# Substitutions in a minibinder against a Hyphomicrobiales HEPN domain-containing protein

The target was a HEPN domain-containing protein from Hyphomicrobiales.

Target sequence: MNDAKFRENDLFRGDRDNSRTNACVGDNGGRYDLYDYALGYFDAALILLRAAQQSGAIVDTLVYPACYSYRHSLELFMKWLVNEMGRLLADEELKAAKVHDLTKNWNRAAEGFQKLPKHIAKPAEIELIALAIRCVDEIDPNGETFRFSDDRKERQHLKEWSLINLTVLLGYAEGTIEIMKDWQYRLDSYRENR

Starting binder: MTNQENKEAAEKYLREKLEELLRLVKKGKMLKRAALEEAKKLLRRVFQRYNAGAFLEDQYYELGELIFDYASRIRKAKRE

This is the structural model for those sequences.
Amino acid sequence: MNDAKFRENDLFRGDRDNSRTNACVGDNGGRYDLYDYALGYFDAALILLRAAQQSGAIVDTLVYPACYSYRHSLELFMKWLVNEMGRLLADEELKAAKVHDLTKNWNRAAEGFQKLPKHIAKPAEIELIALAIRCVDEIDPNGETFRFSDDRKERQHLKEWSLINLTVLLGYAEGTIEIMKDWQYRLDSYRENR
Amino acid sequence: MTNQENKEAAEKYLREKLEELLRLVKKGKMLKRAALEEAKKLLRRVFQRYNAGAFLEDQYYELGELIFDYASRIRKAKRE
């Protein structure tokens, strides 16, 4: 079990007695990329949103990590998507911008879809993702809105917003993750058939 | 045979194979991962036939969309 190649410490280590909750990370068992990370954050958002459906008492505190996880998953997914398209098209100019701005990378992904076979992404799927990106970019353009109570100039976040309904958001989040999984499968299929 | 005749025959074959994959997954007789790999093989076959001139470009996209629609259904399927 102890492999000198991998580091550990008191908090971050394997445990033989609880082996079913040993998570494989890094290079252990394969390469984990932005898509794998995006899946994790989407799953976290869904878990939190579903928990909020069962108890209204916790919605006022769960909104922050749920929206953060959803926003972060979209950022990672956009970056993965653009990078994957660039690889498939052999286009060194098509790569993710290293920014928090969702719209920049979404515009690059949309350009990439124009160069890929039309059956990869349906118009309705593109419309749903574009809507999600636009709505998130309005409320959380920098990725900070749900992580901190105030911005860097000590102005309170969310002052112009009063309510975020977690049932409405759950519905969109469920659609988003399914599209992400469908696009990954279709792009992977395209790569293997080349 | 004409491109339209080729497309119609391929579509019938694909629907039969993909419905069987979906049925096996729903019955718990086939893992989702295995069924999704079989769908990729069907797409490869369609692509190879397209490159050989059997299909028009729009027909190739239509056949691919059919396979991808079934793949989504397989991934979402719940065991009966």

All structures and outcomes described here were computed predictions, and none was measured.

## R45E

Binder Arg45, on helix 2, had no consistent contact with the target. Benchmarked against the starting design, the R45E mutant ranked higher for predicted binding and became the reference, the best design so far and the basis for subsequent mutants. Glu45 made no consistent contact either, so the contacts did not explain the gain.

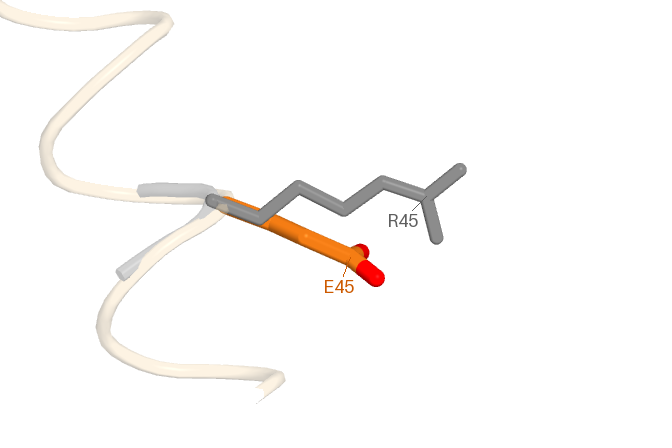
R45E, with the old side chain in gray and the new in orange; target residues, blue in close-ups, were too distant to be drawn here. These views use one predicted model apiece and draw its polar contacts as dashes; the text goes by what most predictions agree on, which may be fewer bonds.

## Y61D

Binder Tyr61, on helix 3, lay against target Pro117, Lys118 and His119. Following Y61D, the complex showed greatly improved predicted binding, and the substitution was carried forward. Asp61 traded that packing for a hydrogen bond to His119, suggesting that this patch suited a small polar acceptor better than a bulky ring.

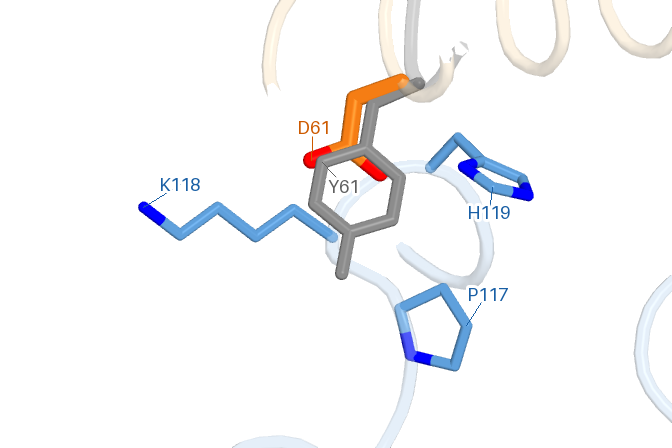
Y61D beside target Pro117, Lys118 and His119.

## F68L

Binder Phe68, on helix 3, nestled among target His119, Tyr185, Arg186 and Ser189. Here F68L sharply lowered predicted binding, and Phe68 was retained. The mutant could not be placed reliably on the target, leaving its contacts unknown. Leucine is also hydrophobic, but probably lacked the reach and flat face needed to fill this site.

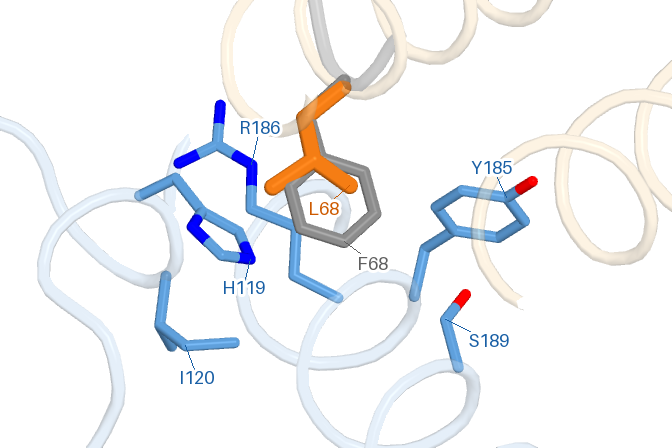
F68L laid onto the reference pose, with target His119, Ile120, Tyr185, Arg186 and Ser189.

## S72P

Binder Ser72, on helix 3, formed a hydrogen bond with target Asp182. The S72P mutant was predicted to bind less strongly and was set aside. Pro72 only rested against Asp182, and binder Arg75 lost its hydrogen bond to the backbone of target Glu178. Proline has no hydroxyl and tends to distort helices, and either property may have contributed.

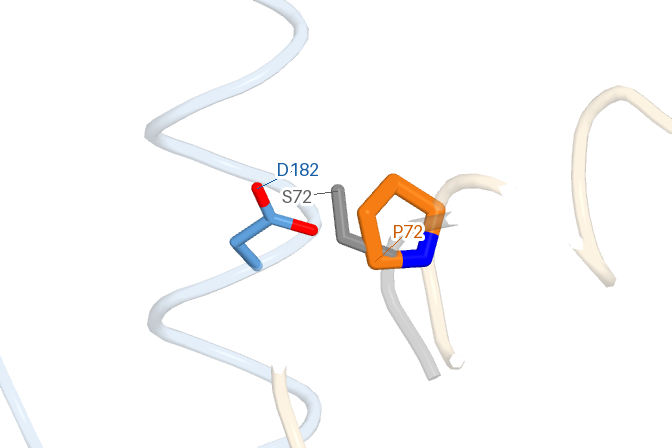
S72P beside target Asp182.

## F68N

This substitution put a small amide in place of the binder ring that touched target His119, Tyr185, Arg186 and Ser189. Compared with the reference, the F68N mutant ranked lower for predicted binding and was not kept.

Asn68 hydrogen-bonded to the His119 backbone and still touched Arg186, but no longer packed against Tyr185 or Ser189. Target Asn193 gained a backbone hydrogen bond with binder Lys40 and lost its contact with binder Phe47. The new polar contacts apparently compensated only partly for the missing ring.

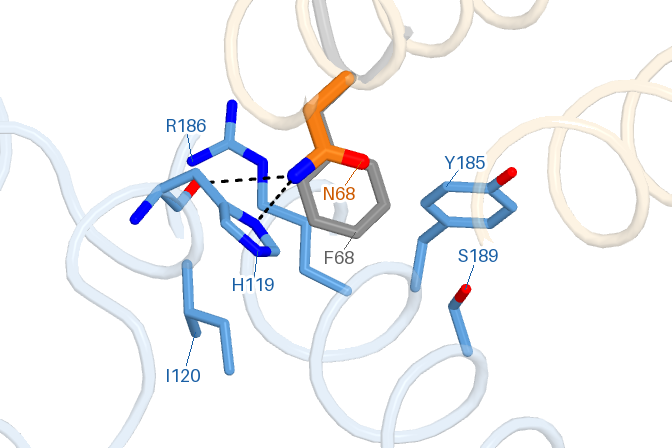
F68N among target His119, Ile120, Tyr185, Arg186 and Ser189.

## E65Q

Binder Glu65, on helix 3, leaned against target Lys122. Following E65Q, the modelled complex showed impaired binding, so the reference stood. Gln65 touched Lys122 as well. The substitution removed a negative charge near a lysine, but Glu65 had formed no salt bridge there, and the contacts gave no clear reason for the loss.

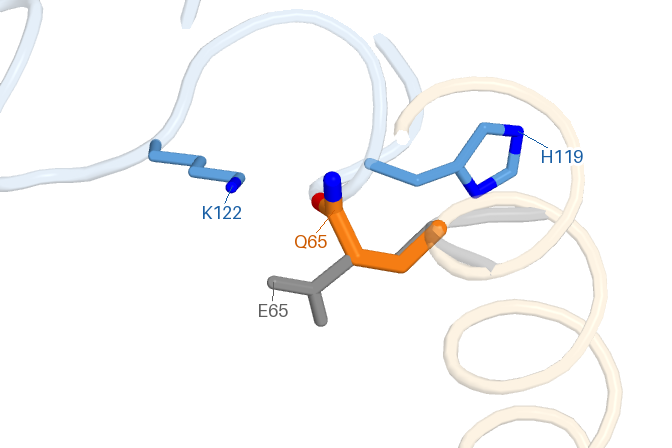
E65Q near target His119 and Lys122.

## D61E

Binder Asp61 hydrogen-bonded to target His119. Here D61E, which lengthened the side chain by one carbon, kept predicted binding about steady, and Asp61 stayed.

Glu61 preserved that bond, added hydrogen bonds to the backbone of target Lys118 and His119, and touched Pro117 and Lys118. Binder Lys40 also gained a backbone hydrogen bond with target Asn193. The extra contacts brought no clear benefit, suggesting that a carboxylate within reach of His119 was what mattered.

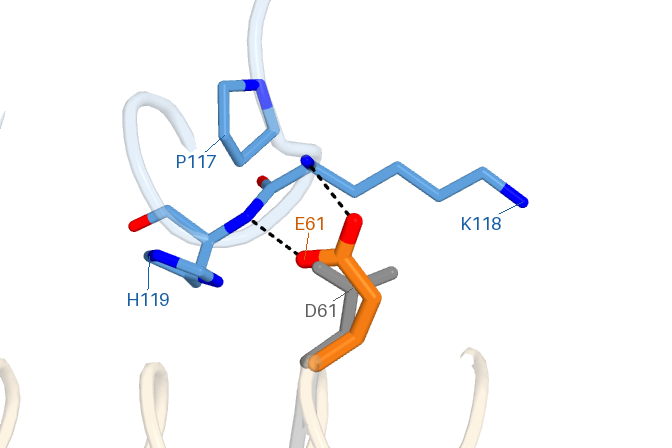
D61E beside target Pro117, Lys118 and His119.

## A71V

Binder Ala71, on helix 3, sat against target Tyr185. The A71V mutant was expected to bind less strongly and was dropped. Val71 still met Tyr185, and binder Phe47 gained contact with target Arg194, so no lost contact accounted for the result. Branched valine may have crowded the tyrosine or suited the helix less well than alanine.

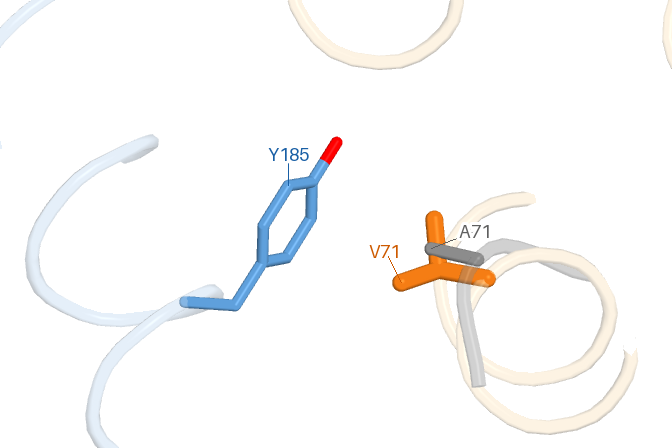
A71V beside target Tyr185.

## E65Y

This mutant replaced binder Glu65, which touched target Lys122, with an aromatic residue. Benchmarked against the reference, E65Y ranked about equally for predicted binding and was not adopted. Tyr65 hydrogen-bonded to the backbone of target Lys118 and lay along Lys118, His119 and Lys122. The broader contact brought no evident gain, and the negative charge appeared dispensable.

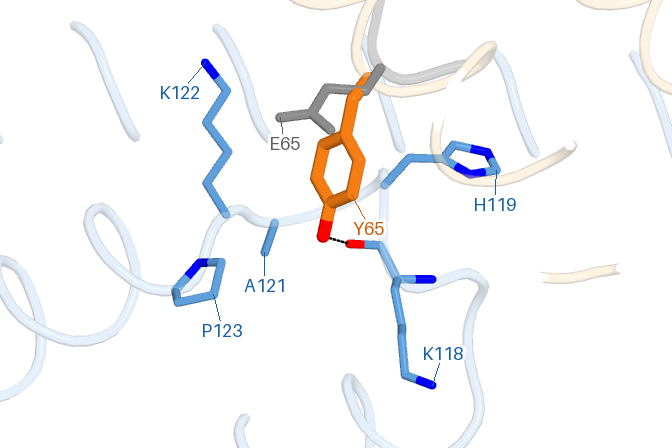
E65Y with target Lys118, His119, Ala121, Lys122 and Pro123.

## R75E

Binder Arg75, on helix 3, formed salt bridges with target Glu178 and Asp182, hydrogen-bonded to the Glu178 backbone and lay against the similarly charged Lys181. Following R75E, the complex showed severely impaired predicted binding, and Arg75 was retained.

Glu75 held no consistent contact with the target, although binder Lys76 picked up a salt bridge to Glu178. The reversal probably turned attraction to this acidic patch into repulsion, which the neighboring lysine could not offset.

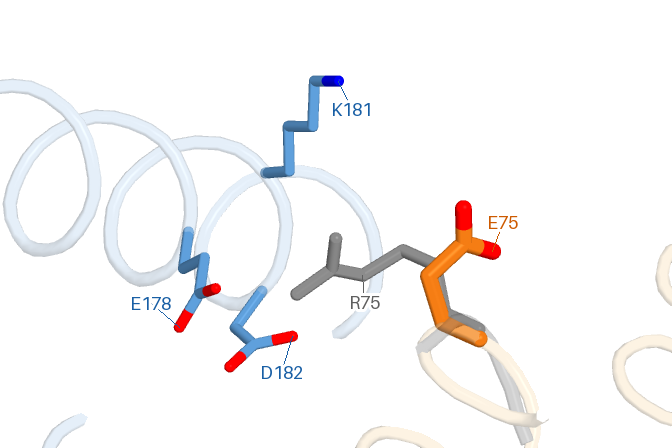
R75E with target Glu178, Lys181 and Asp182.

## K40E

Binder Lys40, on helix 2, ran along target Tyr185, Ser189 and Glu192 and made salt bridges with Asp188 and Glu192. Here K40E lowered predicted binding by a wide margin and was discarded. No dependable bound arrangement emerged for the mutant. Placing a carboxylate opposite these acidic target residues was the likely cause.

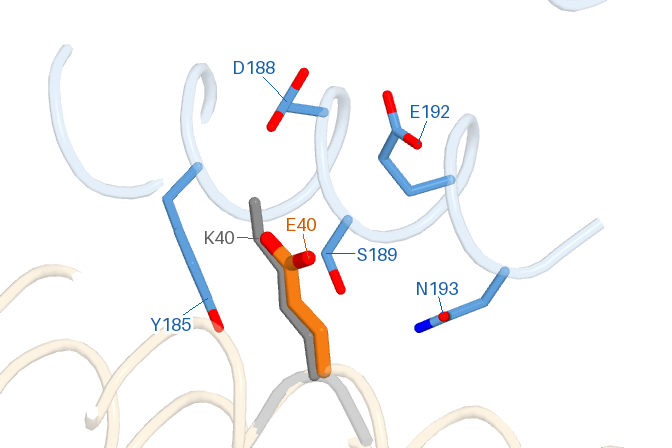
K40E with target Tyr185, Asp188, Ser189, Glu192 and Asn193.

## E65G

This substitution removed the side chain of binder Glu65, which had rested on target Lys122. The E65G mutant was predicted to bind about as strongly as the reference, which remained unchanged. Gly65 only grazed target His119. Since both glycine and tyrosine were tolerated, this side chain probably contributed little, and the loss with glutamine remained unexplained.

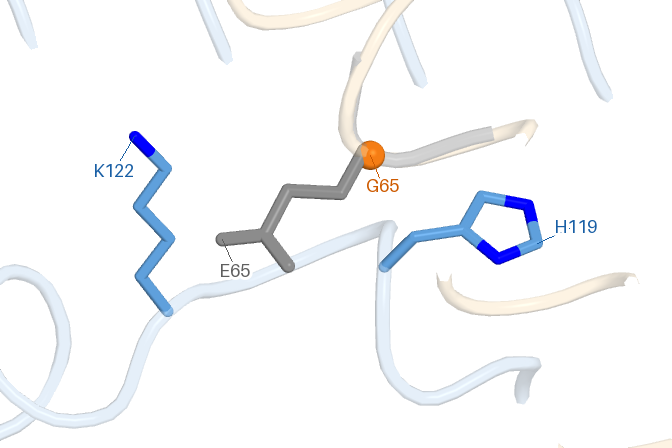
E65G near target His119 and Lys122.

## F47Q

Binder Phe47, on helix 2, touched target Asn193. Set against the reference, the F47Q mutant ranked about level for predicted binding and was not carried forward. Gln47 met target Tyr190 instead. That tyrosine also gained packing from binder Leu43 and Phe68 and a hydrogen bond from binder Tyr60. The new contacts may have balanced the lost one, or the ring may have mattered little.

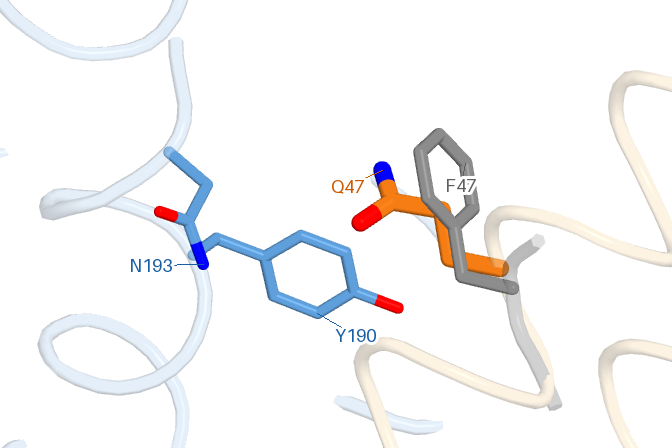
F47Q near target Tyr190 and Asn193.

## L43Y

Binder Leu43, on helix 2, made only glancing contact with target Ser189 and Asn193. Following L43Y, the complex showed greatly improved predicted binding, and this mutant became the reference.

Tyr43 hydrogen-bonded to target His119 and packed against His119, Ser189, Tyr190 and Asn193. Binder Tyr60 gained contact with target Pro117, while binder Arg44 lost its packing on Asn193. The larger ring probably filled underused space, with its hydroxyl reaching across to the histidine.

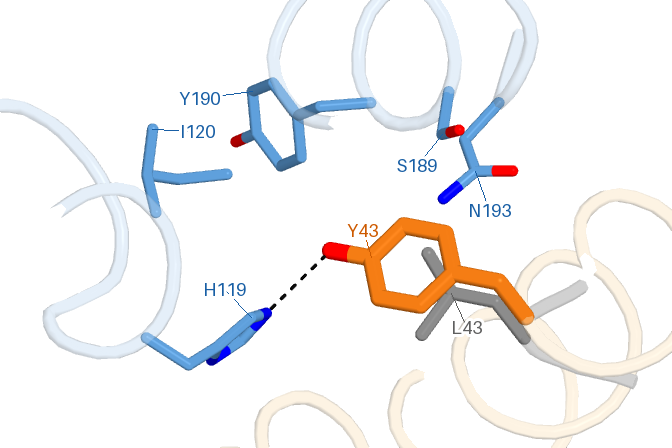
L43Y among target His119, Ile120, Ser189, Tyr190 and Asn193.

## D61L

In the new reference, binder Asp61 hydrogen-bonded to target His119 and the backbone of Lys118. Here D61L sharply lowered predicted binding, and Asp61 was kept.

Leu61 touched target Pro117 and His119 but made neither bond. Binder Tyr43 lost contact with target Tyr190, as did binder Tyr60 with Pro117, although binder Arg44 gained packing and a hydrogen bond with target Asn193. Together with the tyrosine and glutamate results, this suggested that packing at position 61 could not replace a hydrogen-bonding carboxylate.

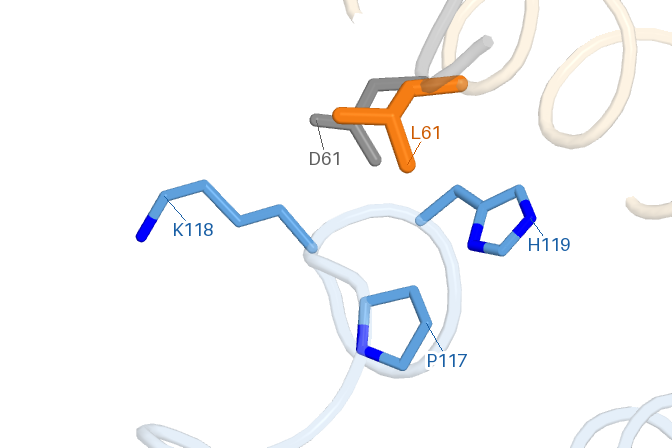
D61L beside target Pro117, Lys118 and His119.

## F47L

Binder Phe47 still rested on target Asn193 in the reference. The F47L mutant was expected to bind about as strongly and was not adopted.

Leu47 met target Tyr190, and binder Arg44 gained hydrogen bonds to the backbone of target Asp188, Ser189 and Arg191. Target Glu192 was no longer close to the like charge of binder Glu37, but lost its salt bridge with binder Lys40. Binder Tyr43 also lost contact with Asn193. These changes may have cancelled out, and the ring at position 47 again seemed replaceable.

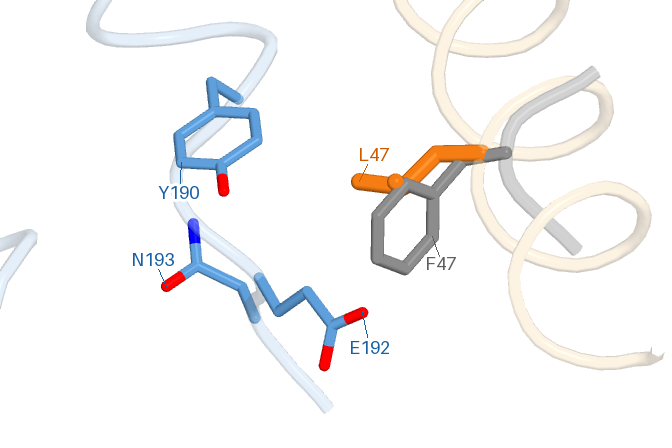
F47L near target Tyr190, Glu192 and Asn193.

## D69R

Binder Asp69, on helix 3, formed a salt bridge with target Lys122. Benchmarked against the reference, the D69R mutant ranked lower for predicted binding and was set aside. Arg69 found no stable partner on the target. Losing the bridge and placing a positive charge near the lysine probably accounted for the decline.

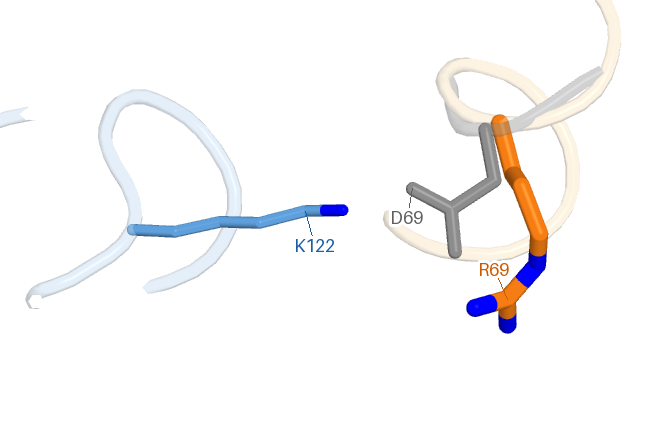
D69R near target Lys122.

## F68A

This substitution cut binder Phe68, which lay against target His119, Tyr185, Arg186 and Ser189, down to a methyl side chain. Following F68A, the modelled complex showed severely impaired binding, and the reference stood.

Ala68 touched only Arg186. Binder Arg44 exchanged its salt bridge with target Glu192 for packing on Asn193, and binder Phe47 reached target Arg194. As with leucine and asparagine, the likely problem was a site left underfilled without the aromatic ring.

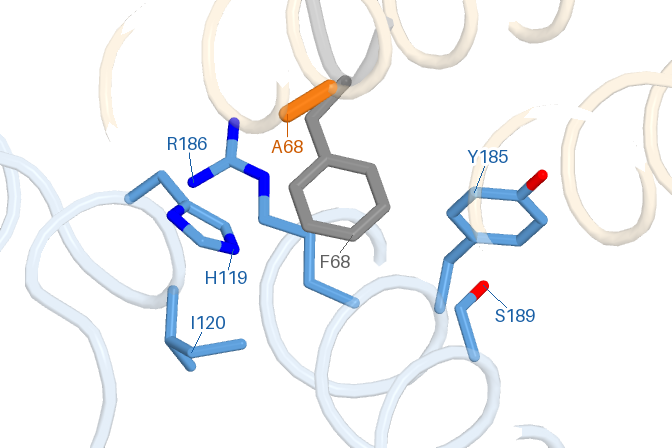
F68A among target His119, Ile120, Tyr185, Arg186 and Ser189.

## R45E, Y61D and L43Y together

The best design carried R45E, Y61D and L43Y. It ranked far above the starting binder for predicted binding, and its interface was modelled with confidence.

Final binder: MTNQENKEAAEKYLREKLEELLRLVKKGKMLKRAALEEAKKLYREVFQRYNAGAFLEDQYDELGELIFDYASRIRKAKRE

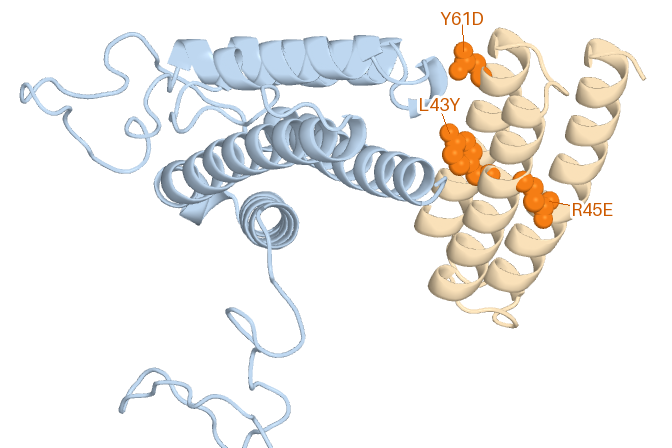
The whole final complex, with the target in pale blue, the binder in pale orange and the side chains changed by R45E, Y61D and L43Y as orange spheres.

The predictions favored an aromatic center on the binder, with Phe68 against target His119, Tyr185, Arg186 and Ser189, and Tyr43 spanning from His119 to Ser189, Tyr190 and Asn193. At binder position 61 they favored a carboxylate that hydrogen-bonded to His119, with aspartate and glutamate about equal.

Around that center, they favored complementary charges: binder Lys40 opposite target Asp188 and Glu192, binder Arg75 opposite target Glu178 and Asp182, and binder Asp69 opposite target Lys122. The binder's small Ala71 and hydrogen-bonding Ser72 were each preferred to the single alternative tried, and Glu45 helped without a consistent target contact. Binder positions 47 and 65 were more permissive, although no replacement there improved the design.

The substitutions to avoid, on these predictions, were above all smaller nonaromatic residues at binder position 68, leucine or tyrosine at 61, and charge reversals at 40 or 75. Arginine at 69, valine at 71, proline at 72 and glutamine at 65 were also disfavored.